Tuning a nanobody against a single-strand binding protein

The target is a Flavobacteriaceae protein of the single-strand binding family, or possibly one domain of it: MESIFISGNIGSDADVKQKSQDQFLIRFSLAATKKWIDPETGEQDSRTNWYTVFKRTKKHPQKLIDLLKKGHKVLVVGEPSYNVNTYGSGVKVEVLVNAKNIELQTFDKSDNSVSNNQNSGTDDDDLPF

The starting nanobody is: QVQLVESGGGLVQAGASLRLSCAASGSTSTPPLAEFGWYRQAPGKQRELVAAISISGSSTNYADSVKGRFTISRDRAKNMVYLQMNSLKPEDTAVYYCNFEDPGAWDEPDSWGQGTQVTVSS

Computed backbone of the complex, before any changes:
Amino acid sequence: MESIFISGNIGSDADVKQKSQDQFLIRFSLAATKKWIDPETGEQDSRTNWYTVFKRTKKHPQKLIDLLKKGHKVLVVGEPSYNVNTYGSGVKVEVLVNAKNIELQTFDKSDNSVSNNQNSGTDDDDLPF
Amino acid sequence: QVQLVESGGGLVQAGASLRLSCAASGSTSTPPLAEFGWYRQAPGKQRELVAAISISGSSTNYADSVKGRFTISRDRAKNMVYLQMNSLKPEDTAVYYCNFEDPGAWDEPDSWGQGTQVTVSS
């Protein structure tokens, strides 16, 4: 048994297809970004790993689809698998995840307020906090 | 592309057993998220899942109406998928379809067999 834990941001609104009266399949992309400061240049650097996440449901997943919107932060736990494709002179690896659990990790409104208070010098003047 | 041919349907009395068979052929690539499934469709109703088995054989899923009566299995050597149907009821009467799903080929339609009729009389 293999499991992967991915905390990241949804890259595009989730797609859904209905296979039968009680079988639905959901797909979305998930970006896991790591950031660091290059010790030689002092500049910020980053790396983004992309995942394609699938979830099967028995009921129409409207509530889940409404939460799986571009930019939302989620934790996905599931079984990984890999598609290897050749294109021209290169290789593309797709990392596929059969999701067991999807947990929304967006902050509530009070968390947003604290973040705005901590960044009083930013261009977030439109936010009440 | 996978091709699917069902067999083993027929007319039986309530309480009887049947074993459906699905011969799979075509591409031997083993998509990692793929599943084989048995679906059924009664007249005037939408197609519904009966049972599914993962390509690895590690997990199975059953409709509540058939749990404890039906068993899905694979024979990898013969490239066959089976549905053992025990304690058949008149409400099990339907056309049964074998299905192969590959979520990684999202924009491609699933592979479906032509169907086999199961009729359960009282």

The site lies mostly on the target's strands, where hydrophobic Leu25, Phe54 and Leu96 sit alongside positively charged Lys17, Lys19 and Arg56. All structures and binding outcomes here are computer predictions, not measurements. Numbering runs sequentially along each chain, without an antibody scheme. Every substitution is made in the nanobody, on the best design so far, called the parent sequence.

1. Problem: In CDR3, Pro103 rests on target Leu25 and Phe54, and Asp110 forms a salt bridge with target Lys19. What does Pro103Asn/Asp110Trp do? Solution: Computed binding goes down sharply, and no reliable pose emerges. Losing either the hydrophobic contact or the charge pair could be responsible.

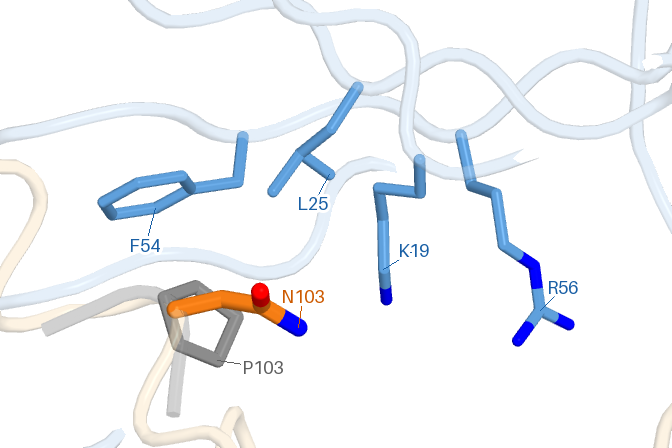
Pro103Asn, with the old side chain gray, the new one orange, and target Lys19, Leu25, Phe54 and Arg56 blue. These views use one predicted model apiece and draw its polar contacts as dashes; only those that persist from model to model count as bonds in the text.

2. Problem: Glu35 in CDR1 pairs with target Arg56, while Pro103 touches target Leu25 and Phe54. How does Glu35Asp/Pro103Met fare? Solution: Predicted affinity is lower. Asp35 keeps the salt bridge and adds target Phe129, while Met103 trades target Leu25 for Leu96. Binder Leu33 loses its backbone hydrogen bond to Arg56. Either substitution could carry the cost.

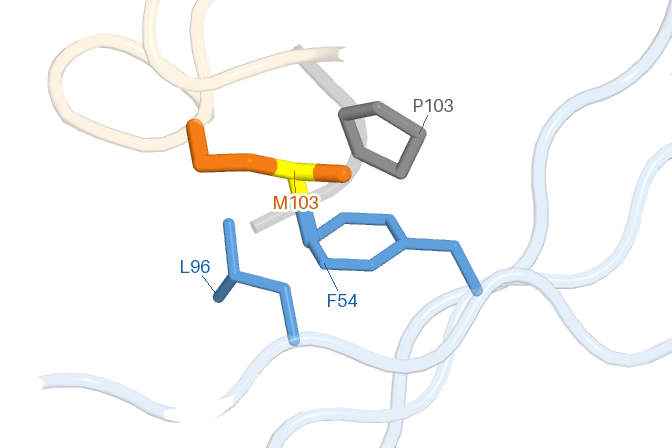
Pro103Met near target Phe54 and Leu96, with the old binder overlaid on the new pose.

3. Problem: What happens when Pro103Glu alone replaces the proline lying against target Leu25 and Phe54? Solution: It is predicted to impair binding severely, leaving no dependable pose. A charge probably suits this greasy patch poorly, and the loop may also need proline's rigidity.

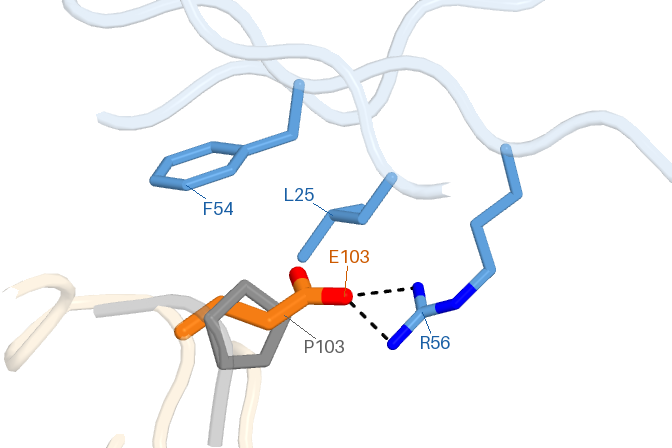
Pro103Glu beside target Leu25, Phe54 and Arg56.

4. Problem: Leu33 in CDR1 contacts target Phe54, Leu96 and Asn98, and its backbone hydrogen-bonds to Arg56. What comes of Leu33Met? Solution: Computed binding is about the same, so the parent sequence stays. Methionine preserves all these contacts, as is plausible for a flexible hydrophobic residue of similar size.

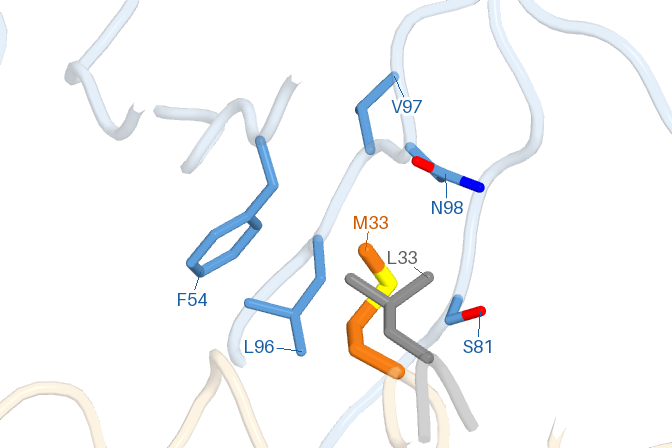
Leu33Met among target Phe54, Ser81, Leu96 and Asn98.

5. Problem: Glu35 lies against target Arg56 in a salt bridge. What does Glu35Asp do by itself? Solution: Predicted affinity is lower, and the nanobody's placement becomes uncertain. Aspartate holds the same charge closer to the backbone, which may fit less well here.

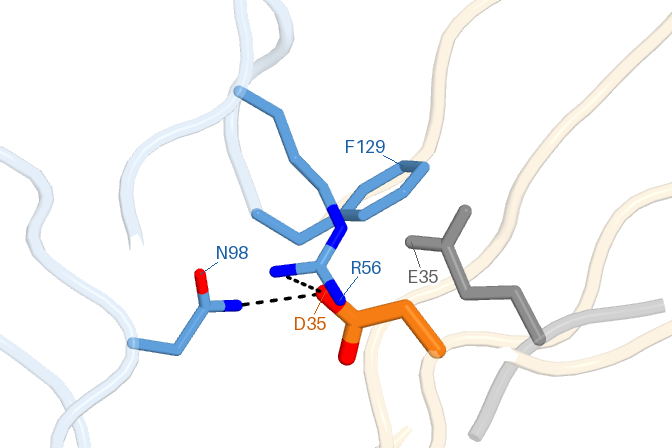
Glu35Asp with target Arg56, Asn98 and Phe129.

6. Problem: Glu101 in CDR3 makes salt bridges with target Lys19 and Arg56. What is the effect of Glu101Tyr? Solution: Computed binding goes up, and Tyr101 joins the parent sequence. It gives up both bridges and lies against target Lys19 and Leu25. Elsewhere, binder Glu35 and Ala52 reach Phe129 at the end of the target's tail, while binder Leu33 loses some contacts. Covering nonpolar surface with a ring seems to be worth more here than the charge pairs.

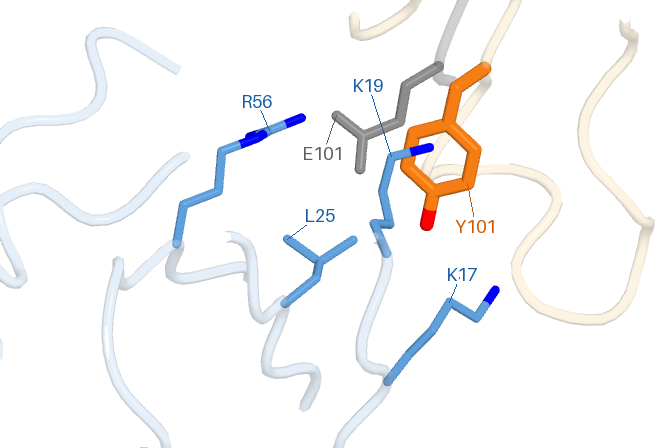
Glu101Tyr near target Lys17, Lys19, Leu25 and Arg56.

7. Problem: Gly104 in CDR3 only grazes target Phe54. How does Gly104Val fare? Solution: Predicted affinity is higher, and the substitution is kept. Valine settles against target Phe54 and Leu96, and binder Trp106 gains contact with target Val16. The branched side chain likely fills hydrophobic space that glycine leaves empty.

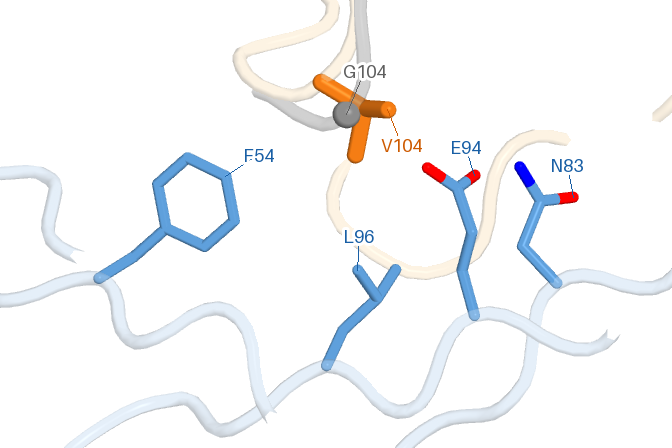
Gly104Val with target Phe54, Asn83, Glu94 and Leu96.

8. Problem: Asp107 in CDR3 has no lasting contact with the target. What follows from Asp107Gly? Solution: It is predicted to impair binding. Glycine makes no stable contact either, so contacts do not explain the result, though a floppier loop might.

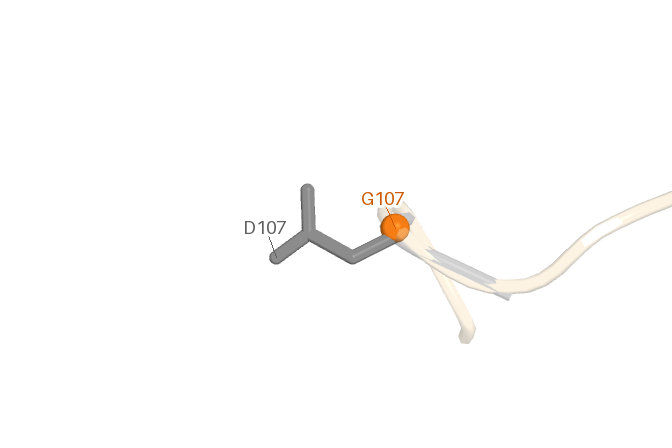
Asp107Gly, with no target residue near enough to draw.

9. Problem: Thr60 in CDR2 brushes target Pro128 and Phe129. What does Thr60Trp change? Solution: Predicted affinity holds roughly level, and threonine stays. Tryptophan also just skims the tail, suggesting that its extra bulk goes unused.

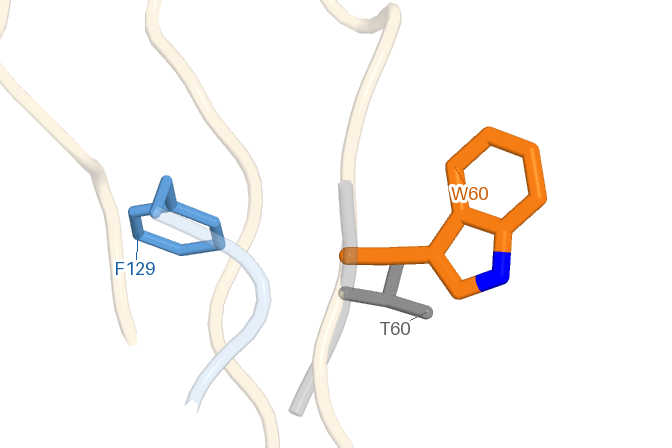
Thr60Trp beside target Phe129.

10. Problem: Ser59 in CDR2 sits against target Phe129. What about Ser59Asp? Solution: Computed binding is essentially unchanged, and serine stays. Aspartate touches both Pro128 and Phe129 of the target but approaches its negatively charged Glu79, so added contact and repulsion may cancel.

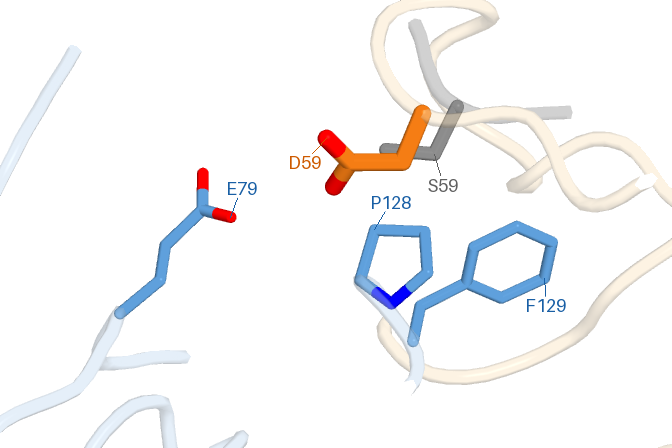
Ser59Asp near target Glu79, Pro128 and Phe129.

11. Problem: In CDR1, Thr30 has no consistent target contact, while Glu35 pairs with target Arg56 and touches Phe129. What does Thr30Asn/Glu35Lys do? Solution: The pair is predicted to improve binding, and both enter the parent sequence. Asn30 remains off the interface, and Lys35 keeps Phe129 without the salt bridge. The pose shifts: binder Leu33 leaves target Phe54 and Leu96 for Glu79, framework Arg47 pairs with target Asp22, and framework Leu49 meets target Pro128. The charge reversal may encourage this new seating, but neither substitution is tested alone.

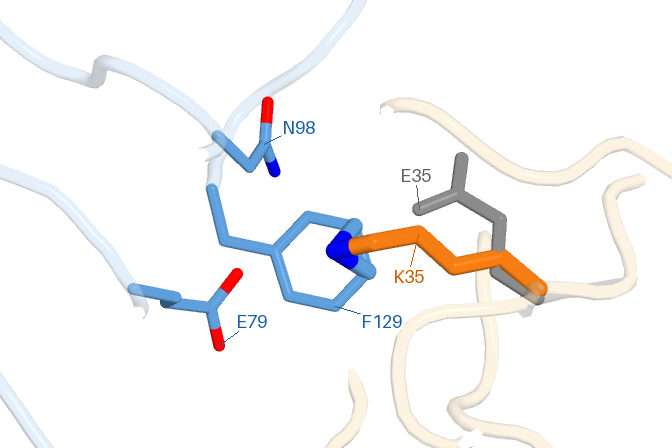
Glu35Lys near target Glu79, Asn98 and Phe129, with the old binder overlaid on the new pose.

12. Problem: Pro31 in CDR1 makes no persistent contact with the target. How does Pro31Ser fare? Solution: Computed binding goes down. Serine also stays off the target, but other contacts rearrange: binder Leu33 swaps target Glu79 for Phe54, which binder Val104 loses. Proline may help indirectly by holding the loop's shape.

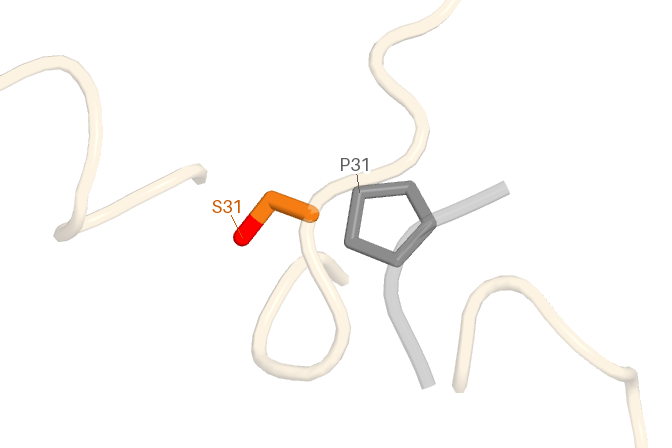
Pro31Ser, with no target residue close enough to show.

13. Problem: Leu33 now rests on target Glu79 and Ser81. What is the effect of Leu33Tyr? Solution: Predicted affinity is much lower. Tyrosine keeps Glu79, loses Ser81 and hydrogen-bonds to the backbone of target Pro80, which hardly explains so large a drop. Since methionine is tolerated in the earlier pose, the rigid ring may be the difficulty.

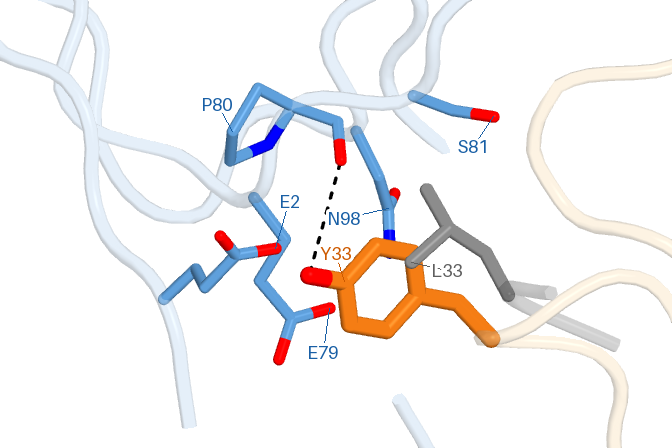
Leu33Tyr with target Glu79, Pro80, Ser81 and Asn98.

14. Problem: Val104 now contacts target Phe54, Leu96 and Asn98. What happens with Val104Gly? Solution: Computed binding goes down steeply. Glycine holds none of these contacts, and binder Pro32 and Leu33 move onto Leu96 and Phe54 without making up the loss. This supports the idea that valine fills an important hydrophobic space in both poses.

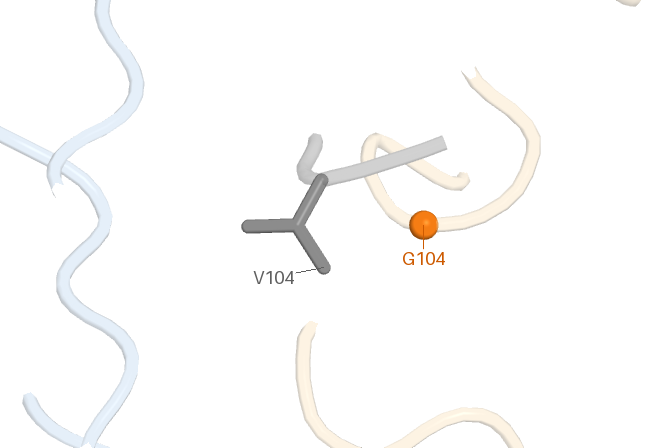
Val104Gly, with the old binder overlaid on the new pose and no target residue near enough to draw.

15. Problem: Tyr101 now lies against target Arg56 and Leu127. What does Tyr101Ile do? Solution: It is predicted to impair binding greatly, and no trustworthy pose is found. Hydrophobicity alone seems insufficient, perhaps because isoleucine lacks the reach and flat face of tyrosine.

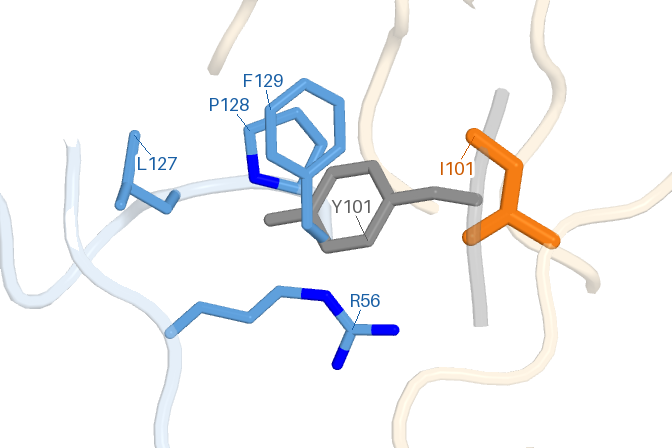
Tyr101Ile near target Arg56, Leu127, Pro128 and Phe129.

16. Problem: Lys35 leans on target Phe129. What comes of Lys35Arg? Solution: Predicted affinity is far lower. Arginine keeps Phe129 and adds a salt bridge to target Glu79, but binder Leu33 moves back to target Phe54 and Leu96. Binder Pro103 and Val104 lose target Asn98 and Leu96, respectively. The larger charged group may gain its bridge at the expense of CDR3 packing.

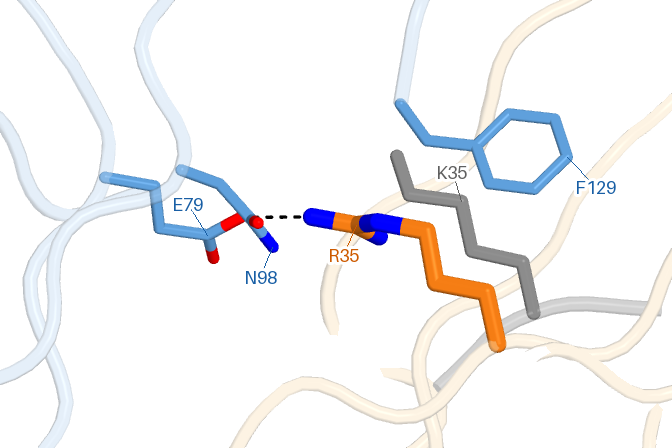
Lys35Arg beside target Glu79, Asn98 and Phe129.

The best design comes from trial 11 and carries Thr30Asn/Glu35Lys/Glu101Tyr/Gly104Val. Its interface is modelled with confidence, and its predicted affinity is far higher than that of the starting nanobody.

Its sequence is: QVQLVESGGGLVQAGASLRLSCAASGSTSNPPLAKFGWYRQAPGKQRELVAAISISGSSTNYADSVKGRFTISRDRAKNMVYLQMNSLKPEDTAVYYCNFYDPVAWDEPDSWGQGTQVTVSS

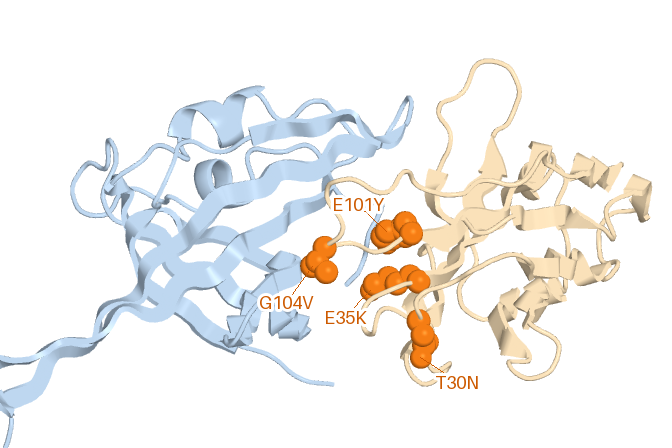
The final complex, with the target pale blue, the binder pale orange and the substituted side chains as orange spheres.

For this target, the predictions favor an interface carried by CDR3. They prefer an aromatic residue at binder position 101, against target Arg56 and Leu127, proline at 103, and a compact hydrophobic residue at 104, against target Phe54 and Leu96. Binder Trp106, never varied, spreads across the strands and makes backbone hydrogen bonds to target Lys17 and Lys19. Binder Asp107 and Asp110 end up in salt bridges with target Lys17 and Arg56, respectively.

In CDR1, they favor Pro31, a nonaromatic hydrophobic residue at 33, and Lys35, tested alongside Asn30, against the target's terminal Phe129. They argue against glycine at binder positions 104 and 107, glutamate at 103, isoleucine at 101 and tyrosine at 33. At 35, even charge-preserving swaps to aspartate or arginine lower predicted affinity, so side-chain shape appears to matter as well as charge.